Scientist: How does a small protein cover a helical surface where oily leucines and methionines lie among charged side chains? The target is a MerR family transcriptional regulator from Gammaproteobacteria, and its partner is an 87-residue helical minibinder.

Target: MTKQQLSGLLLDDECYLTLNELCQACMTQTEWVIELVEEGILEPAGSEVDNWRFSGPSLSRARTVHHLQHDLGVNMAGAALALDLMEEIKLMRERLSMLERHY

Starting binder: SSKEEFEKEKKELLKELKKRLKDLEKVREELKKAGDIEIPATKKGLAKMKFQQALGMKAPSVEAKAIVINILIFEVKDMIKDTKALN

Predicted structure:
């Protein structure tokens, strides 16, 4: 039962990272990731910082913000807006693809 | 009918794409006002920056700050063109 419940988390199509694992994946420090959560850019599972679990989409969002800030110099507010627009554009591209195929 | 639904969805998608283009252009102007970016004005200029980055060359830091926003703007413009061409 207990091992199946842990496997059940993986079978729910979610891979979770701890705060430290996310920091390592983004080559950054915990303070930066905490700022992303405080700004609402990331919404981890768990009630406390030491219990936070981050999904695959959270890793993708964090990597994008890190890239925008450190490689391109976009500030946090600009990166958050760009992320929102990127996600909306992805949905619109999917809609366009459906119209192209249906036609 | 399915033709009526197709035309309705095409029209709604086009409207939303044009709104997103305006939003992206607003973000670009705000970045330019912050004084920390120069944005390539053409697809040719953007392609040159991306090619230089692919070769391991660094773009000037100001222009690099705008590269993602310009990529998104050109992407939305292309989707507007493709959506208008659907019959």
């Amino acid at each position: 039962m207990t091992k199946q419940q842990l496997s059940g988390l993986l079978l729910d199509d979610e891979c979770y990272l701890t705060l430290n694992e996310l920091c390592q994946a983004c080559m950054t420090q915990t303070e930066w990731v905490i700022e992303l959560v405080e700004e609402g850019i990331l919404e981890p599972a768990g009630s406390e910082v030491d219990n936070w679990r981050f999904s695959g989409p959270s890793l993708s969002r964090a990597r994008t913000v890190h890239h925008l800030q450190h490689d391109l110099g976009v500030n946090m507010a600009g990166a958050a807006l760009a992320l929102d627009l990127m996600e909306e554009i992805k949905l619109m591209r999917e809609r366009l693809s459906m119209l192209e195929r249906h036609y | 009918s399915s033709k009526e639904e197709f035309e309705k969805e095409k029209k709604e998608l086009l409207k939303e794409l044009k709104k997103r283009l305006k939003d992206l252009e607003k973000v670009r102007e705000e970045l330019k006002k912050a004084g920390d970016i120069e944005i390539p004005a053409t697809k040719k200029g953007l392609a040159k920056m991306k090619f230089q980055q692919a070769l391991g060359m660094k773009a000037p830091s100001v222009e690099a700050k705008a590269i993602v926003i310009n990529i998104l703007i050109f992407e939305v413009k292309d989707m507007i063109k493709d959506t208008k061409a659907l019959n």

Colleague: The binder lays its first and third helices along that surface. Nothing here is measured: the structures and every effect on binding are computed predictions.

Scientist: The first round is K10I/N87F. Binder K10, in helix 1, grazes target L99, and the binder's terminal N87 grazes target Y103. Does this do anything to binding at all?

Colleague: Yes, it weakens predicted binding, so the start remains the working design. The variant has no reliable placement on the target, which leaves the cause unexplained.

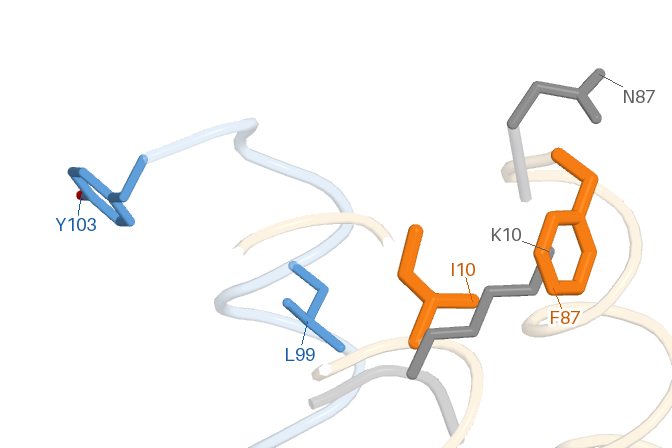
K10I/N87F beside target L99 and Y103, with old side chains gray, new ones orange and target residues blue. These views use one predicted model apiece and draw its polar contacts as dashes; the discussion ignores those that don't recur across predictions.

Scientist: In helix 1, binder L13 rests against target M92, R95, L96 and L99, and binder L17 against target M92. How would you classify L13R/L17K?

Colleague: Strongly affinity-reducing, by prediction, and no dependable pose emerges. Burying positive charges against a largely hydrophobic patch is probably too costly.

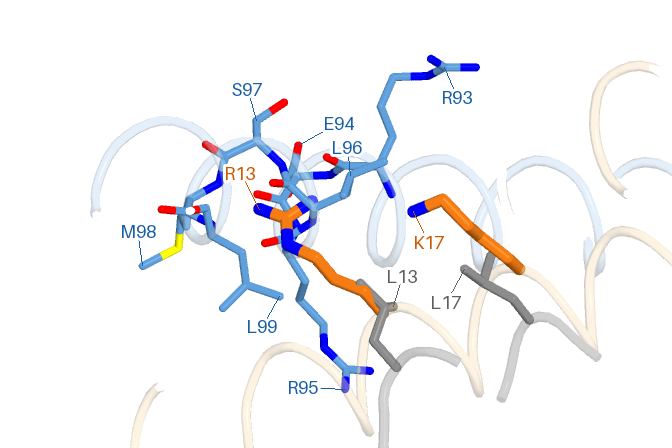
L13R/L17K laid onto the earlier pose, with the target stretch from R93 to L99.

Scientist: Binder K65 and A85, in helix 3, have no lasting contact with the target. Does K65P/A85L compromise binding?

Colleague: No, predicted binding roughly matches the working design, which stays. The pose shifts, binder P65 brushes target V74, and binder L85 finds no partner. Neither seems to add much contact.

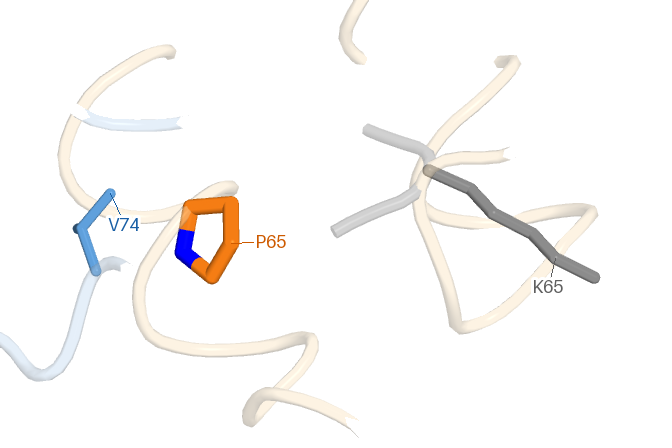
K65P near target V74, with the old binder laid onto the new pose.

Scientist: Does I69V/L86Y affect binding? Binder I69, in helix 3, has no regular target partner, while binder L86, in the tail, lies against target L99 and E100.

Colleague: Yes, it greatly weakens predicted binding, and the pose becomes uncertain. Tyrosine may fit poorly in the leucine's place, or valine may loosen the binder's own packing; the pair can't separate these.

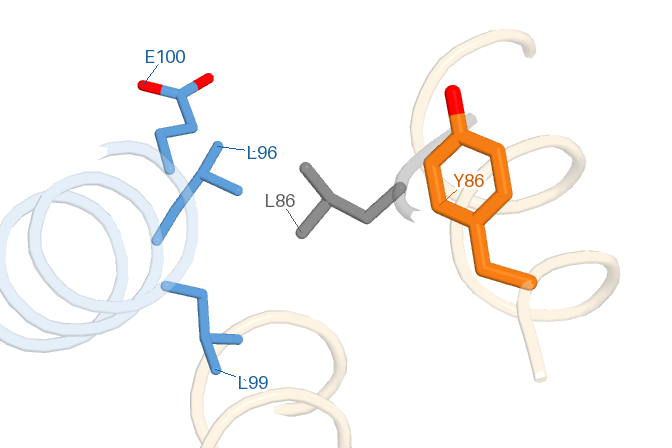
L86Y laid onto the earlier pose, beside target L96, L99 and E100.

Scientist: Binder V27, in helix 1, makes no consistent target contact. Is V27I affinity-enhancing, affinity-reducing or neutral?

Colleague: Affinity-enhancing in the prediction, and it joins the working design. Binder I27 just reaches target L85. The extra methyl group plausibly extends the hydrophobic interface, although the contact is light.

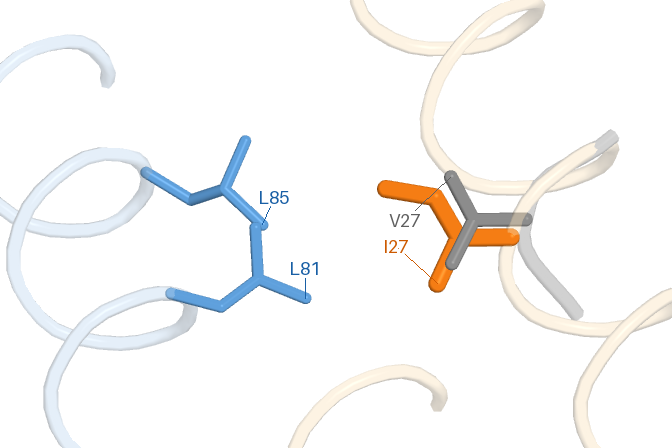
V27I near target L81 and L85, with the old binder laid onto the new pose.

Scientist: Does K81E compromise binding? It reverses a charge on binder helix 3 that doesn't engage the target.

Colleague: No, predicted binding is about level, and it isn't kept. Binder E81 is also unengaged. Elsewhere, target N75 trades a hydrogen bond with binder S61 for one with binder K65, perhaps an even exchange.

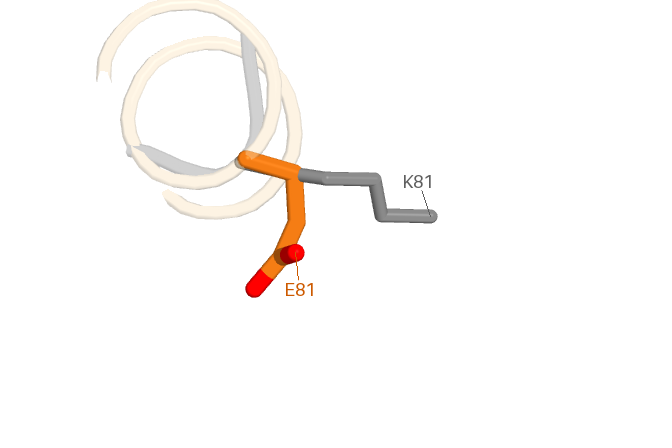
K81E, with no target residue close enough to draw.

Scientist: In helix 1, binder F6 leans on target L99, and binder L13 on target M92, R95 and L96. Does F6Q/L13A change anything?

Colleague: Yes, modelled binding is far weaker, with no trustworthy pose. Both mutations remove hydrophobic surface, and alanine probably can't fill the leucine's space, but this round alone can't divide the blame.

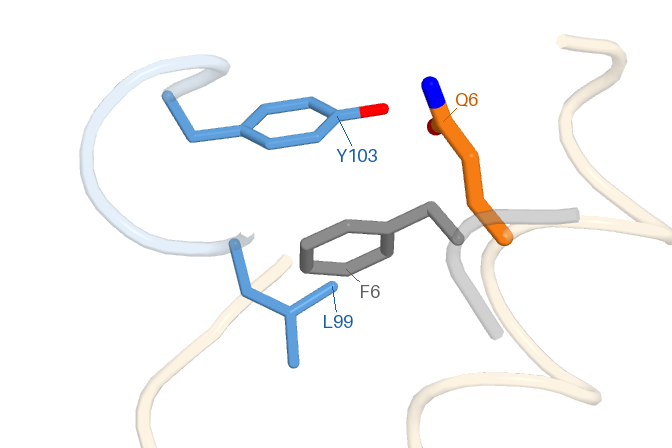
F6Q laid onto the earlier pose, beside target L99 and Y103.

Scientist: Classify E38N/E75L. Binder E38 is in a loop with no settled target contact, and binder E75, in helix 3, touches target I89.

Colleague: Sharply affinity-reducing, as computed. The variant can't be placed with confidence, so contacts offer no explanation. A leucine near a hydrophobic target residue is evidently no guarantee of improvement.

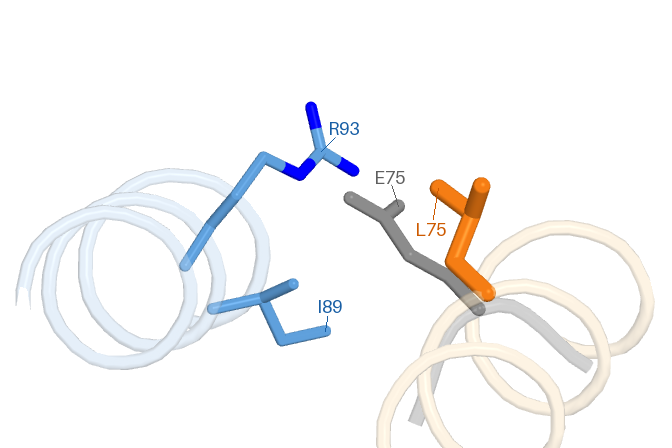
E75L beside target I89 and R93.

Scientist: In helix 3, binder E63 has no stable target partner, and binder K65 now sits against target G78. Does E63L/K65M compromise binding?

Colleague: No, it's a predicted improvement, and both mutations are carried forward. Binder M65 spreads over target G78, L81 and A82, although binder S61 loses its hydrogen bond to target N75. Flexible, nonpolar methionine likely suits the shallow surface around glycine and alanine. Binder L63 stays off the target, but could contribute indirectly.

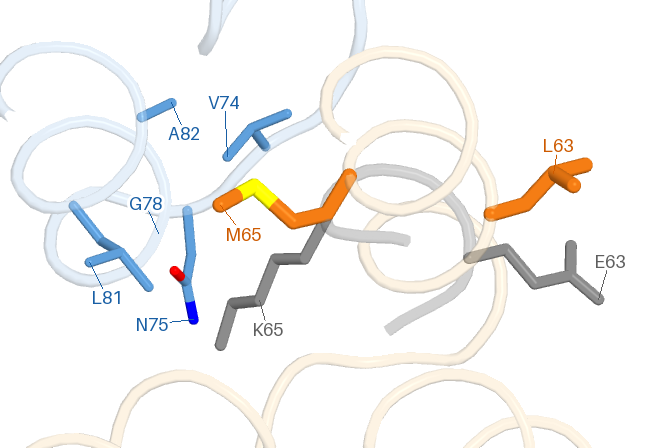
E63L/K65M with target V74, N75, G78, L81 and A82.

Scientist: Binder F6 now meets target L99 and H102, while binder K48, in helix 2, is outside the interface. Does F6Y/K48L do anything?

Colleague: Not really, it's predicted to be neutral and is left behind. Binder Y6 lies against target L99 and Y103, and binder L48 remains uninvolved. One aromatic ring apparently substitutes for another.

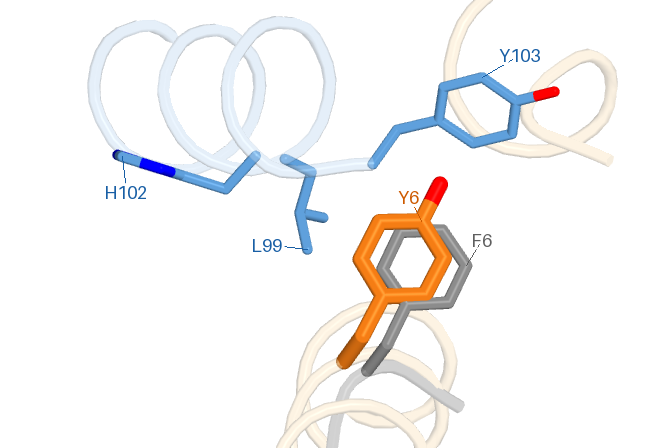
F6Y beside target L99, H102 and Y103.

Scientist: F6D/V62I replaces that same ring, along with binder V62, a helix 3 residue without steady target contact. Which class is it?

Colleague: Neutral in the model, so the working design stands. Binder D6 hydrogen-bonds to target H102 and contacts both it and Y103. Target Y103 also gains a hydrogen bond from binder E7 and contact with binder L86, while binder E75 meets target R93. These may offset the lost ring.

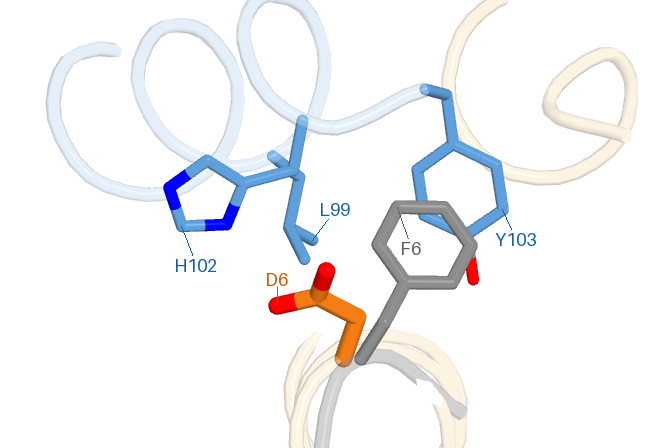
F6D beside target L99, H102 and Y103.

Scientist: In helix 3, binder A64 touches target L72, and the binder's own L72 sits against target M86 and I89. Does A64Q/L72I compromise binding?

Colleague: Yes, predicted binding suffers. Binder Q64 reaches target L72 and G73. Binder I72 contacts target L85 and M86 but leaves I89, which binder M79 picks up. Isoleucine's branching near the backbone may fit less well, though the larger glutamine could also be responsible.

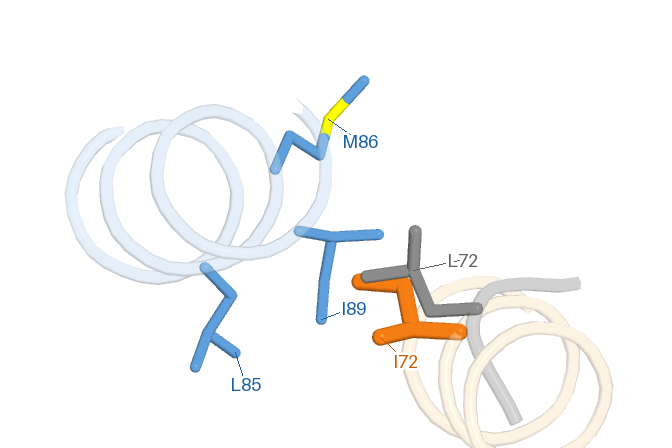
L72I among target L85, M86 and I89.

Scientist: Binder E16, in helix 1, forms a salt bridge with target R95. Does E16Q make any difference?

Colleague: Not really, the computed effect is neutral, and E16 stays. Binder Q16 hydrogen-bonds to the same arginine, suggesting that the charge is dispensable.

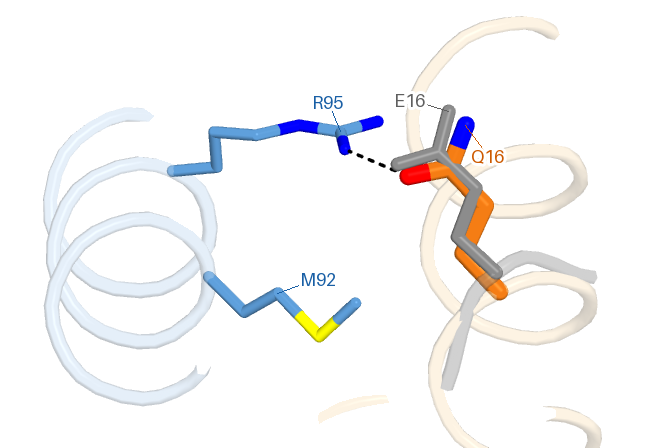
E16Q beside target M92 and R95.

Scientist: Also in helix 1, binder E12 skims target R95, and binder I27 skims target L85. Where does E12R/I27M fall?

Colleague: Neutral for predicted affinity, and neither is adopted. Binder R12 still only skims the arginine, binder M27 sits more fully against target L85, and binder S61 regains its hydrogen bond to target N75. Why the added contact brings no gain is unclear.

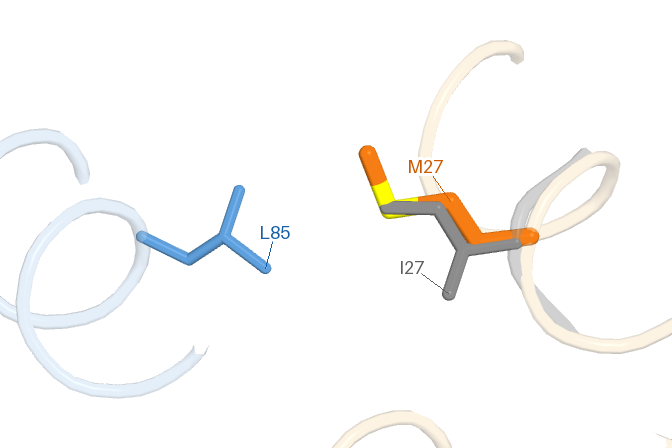
I27M beside target L85.

Scientist: Late in helix 3, binder D82 lies near the similarly charged target E100, and binder T83 grazes target L96. Does D82K/T83W compromise binding?

Colleague: No, it's expected to match the working design, which is unchanged. Binder K82 lies near target R93, perhaps exchanging one repulsion for another. Binder W83, despite its size, still only grazes target L96.

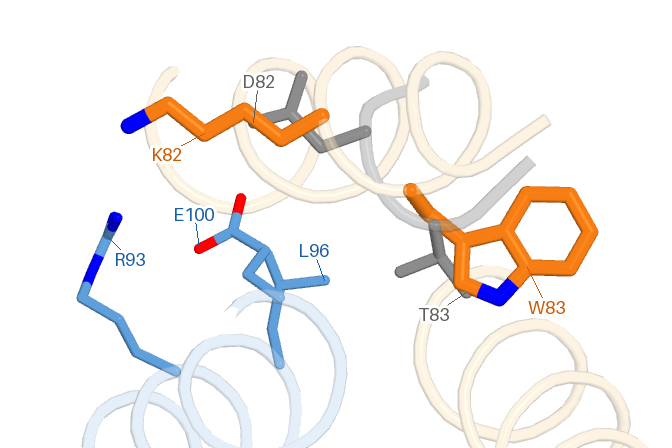
D82K/T83W with target R93, L96 and E100.

Scientist: In helix 1, binder R20 makes a salt bridge with target E88 and rests on target M92; binder K32 has no persistent target contact. Does R20S/K32I alter binding?

Colleague: Yes, it strengthens predicted binding, and both enter the working design. Binder S20 lightly touches target I89 and M92, the bridge is gone, and binder I32 stays clear. The contacts don't explain the gain. A smaller residue might let the helices settle together, but neither mutation is tested alone.

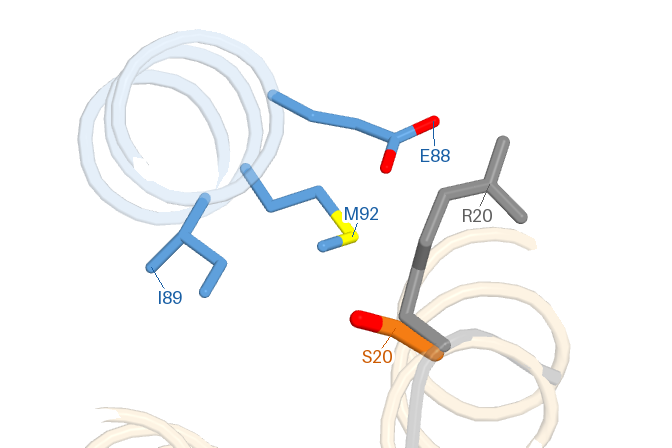
R20S beside target E88, I89 and M92.

Scientist: Classify L13R/L17W. Binder L13 still covers target M92, R95 and L96, and binder L17 adjoins target M92.

Colleague: Affinity-reducing, according to the prediction. Binder R13 contacts target R95 and L99, bringing positive charges together. Binder W17 meets target M92 and L96, binder M79 moves from target L96 to M92, and binder D82 is no longer near target E100. Both variants with L13R lose, which suggests that arginine suits this spot poorly, without isolating it.

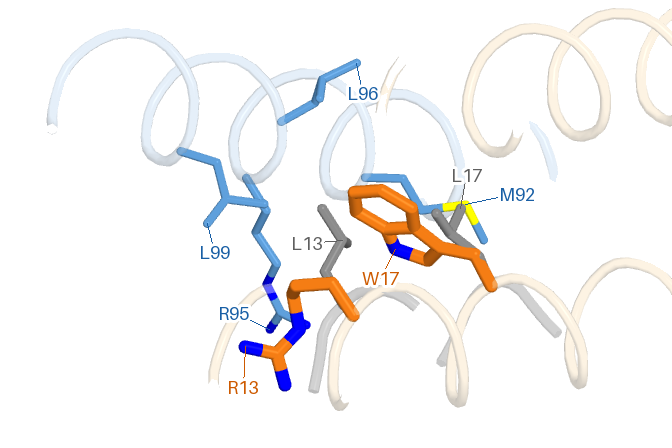
L13R/L17W with target M92, R95, L96 and L99.

Scientist: With binder F6 against target L99 and binder E16 paired with target R95, does F6M/E16W compromise binding?

Colleague: No, modelled binding is comparable, and the pair isn't retained. Binder M6 contacts target H102 and Y103. Binder W16 hydrogen-bonds to target E88 and lies across it, L91 and M92. Binder E7 gains a hydrogen bond to target Y103, and binder L13 and S20 settle against target L99 and M92, respectively. These may simply balance the lost contacts.

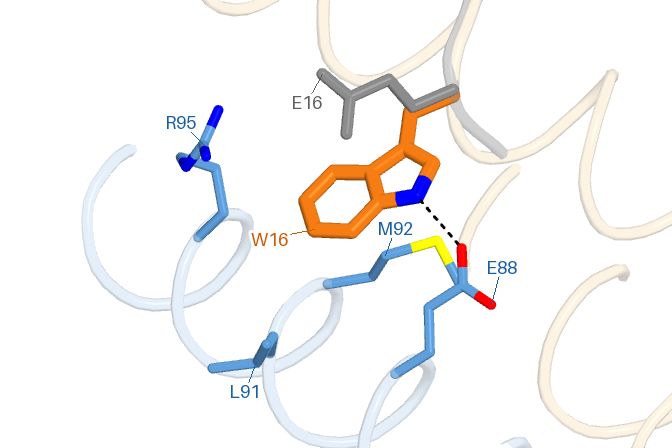
E16W with target E88, L91, M92 and R95.

Scientist: Binder S1, at the chain's tip, has no regular target partner, while binder M65 covers target G78, L81 and A82. Does S1L/M65W do anything to binding?

Colleague: Yes, it weakens predicted binding severely. Binder L1 reaches target H102. Binder W65 keeps target L81 and A82 but loses G78, and binder S61 loses its hydrogen bond to the backbone of target N75. The rigid ring may be too bulky to lie where methionine does, though S1L could share the blame.

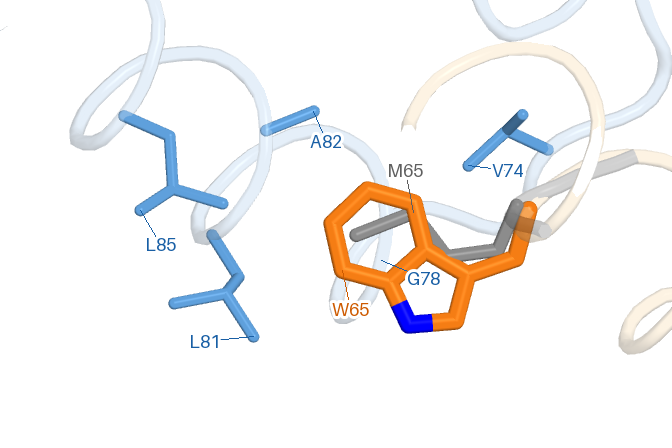
M65W with target V74, G78, L81, A82 and L85.

Scientist: Which design comes out best overall?

Colleague: The one carrying R20S/V27I/K32I/E63L/K65M. It is predicted to bind far better than the start, with a confidently modelled interface.

Final binder: SSKEEFEKEKKELLKELKKSLKDLEKIREELIKAGDIEIPATKKGLAKMKFQQALGMKAPSVLAMAIVINILIFEVKDMIKDTKALN

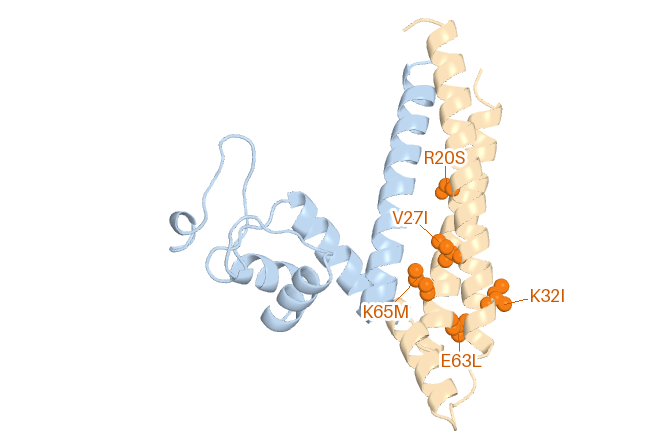
The whole final complex, with the target pale blue, the binder pale orange and side chains that differ from the start as orange spheres.

Scientist: So what does this target want from a binder?

Colleague: The predictions favor a long strip of medium-sized hydrophobic side chains. From helix 1, binder L13 and L17 cover the area around target M92, while binder L24 and, lightly, I27 meet target L85. From helix 3, binder M65 covers target G78, L81 and A82, binder L72 and V76 meet target I89, and binder M79 lies on target R93 and L96. Binder L86 continues the strip to target L99. Of the gains, only V27I is isolated.

Polar contacts appear more negotiable. Binder E9 and E16 form salt bridges with target R95, and binder S61 hydrogen-bonds to target N75, yet binder position 16 accepts glutamine or tryptophan, and serine serves at 20. At the edge, binder position 6 tolerates tyrosine, aspartate or methionine.

The predictions disfavor variants with a charged or tiny residue at binder position 13, lysine at 17, a bulky ring at 17, 65 or 86, isoleucine at 72, or leucine at 75, with the caution that each comes paired with another mutation.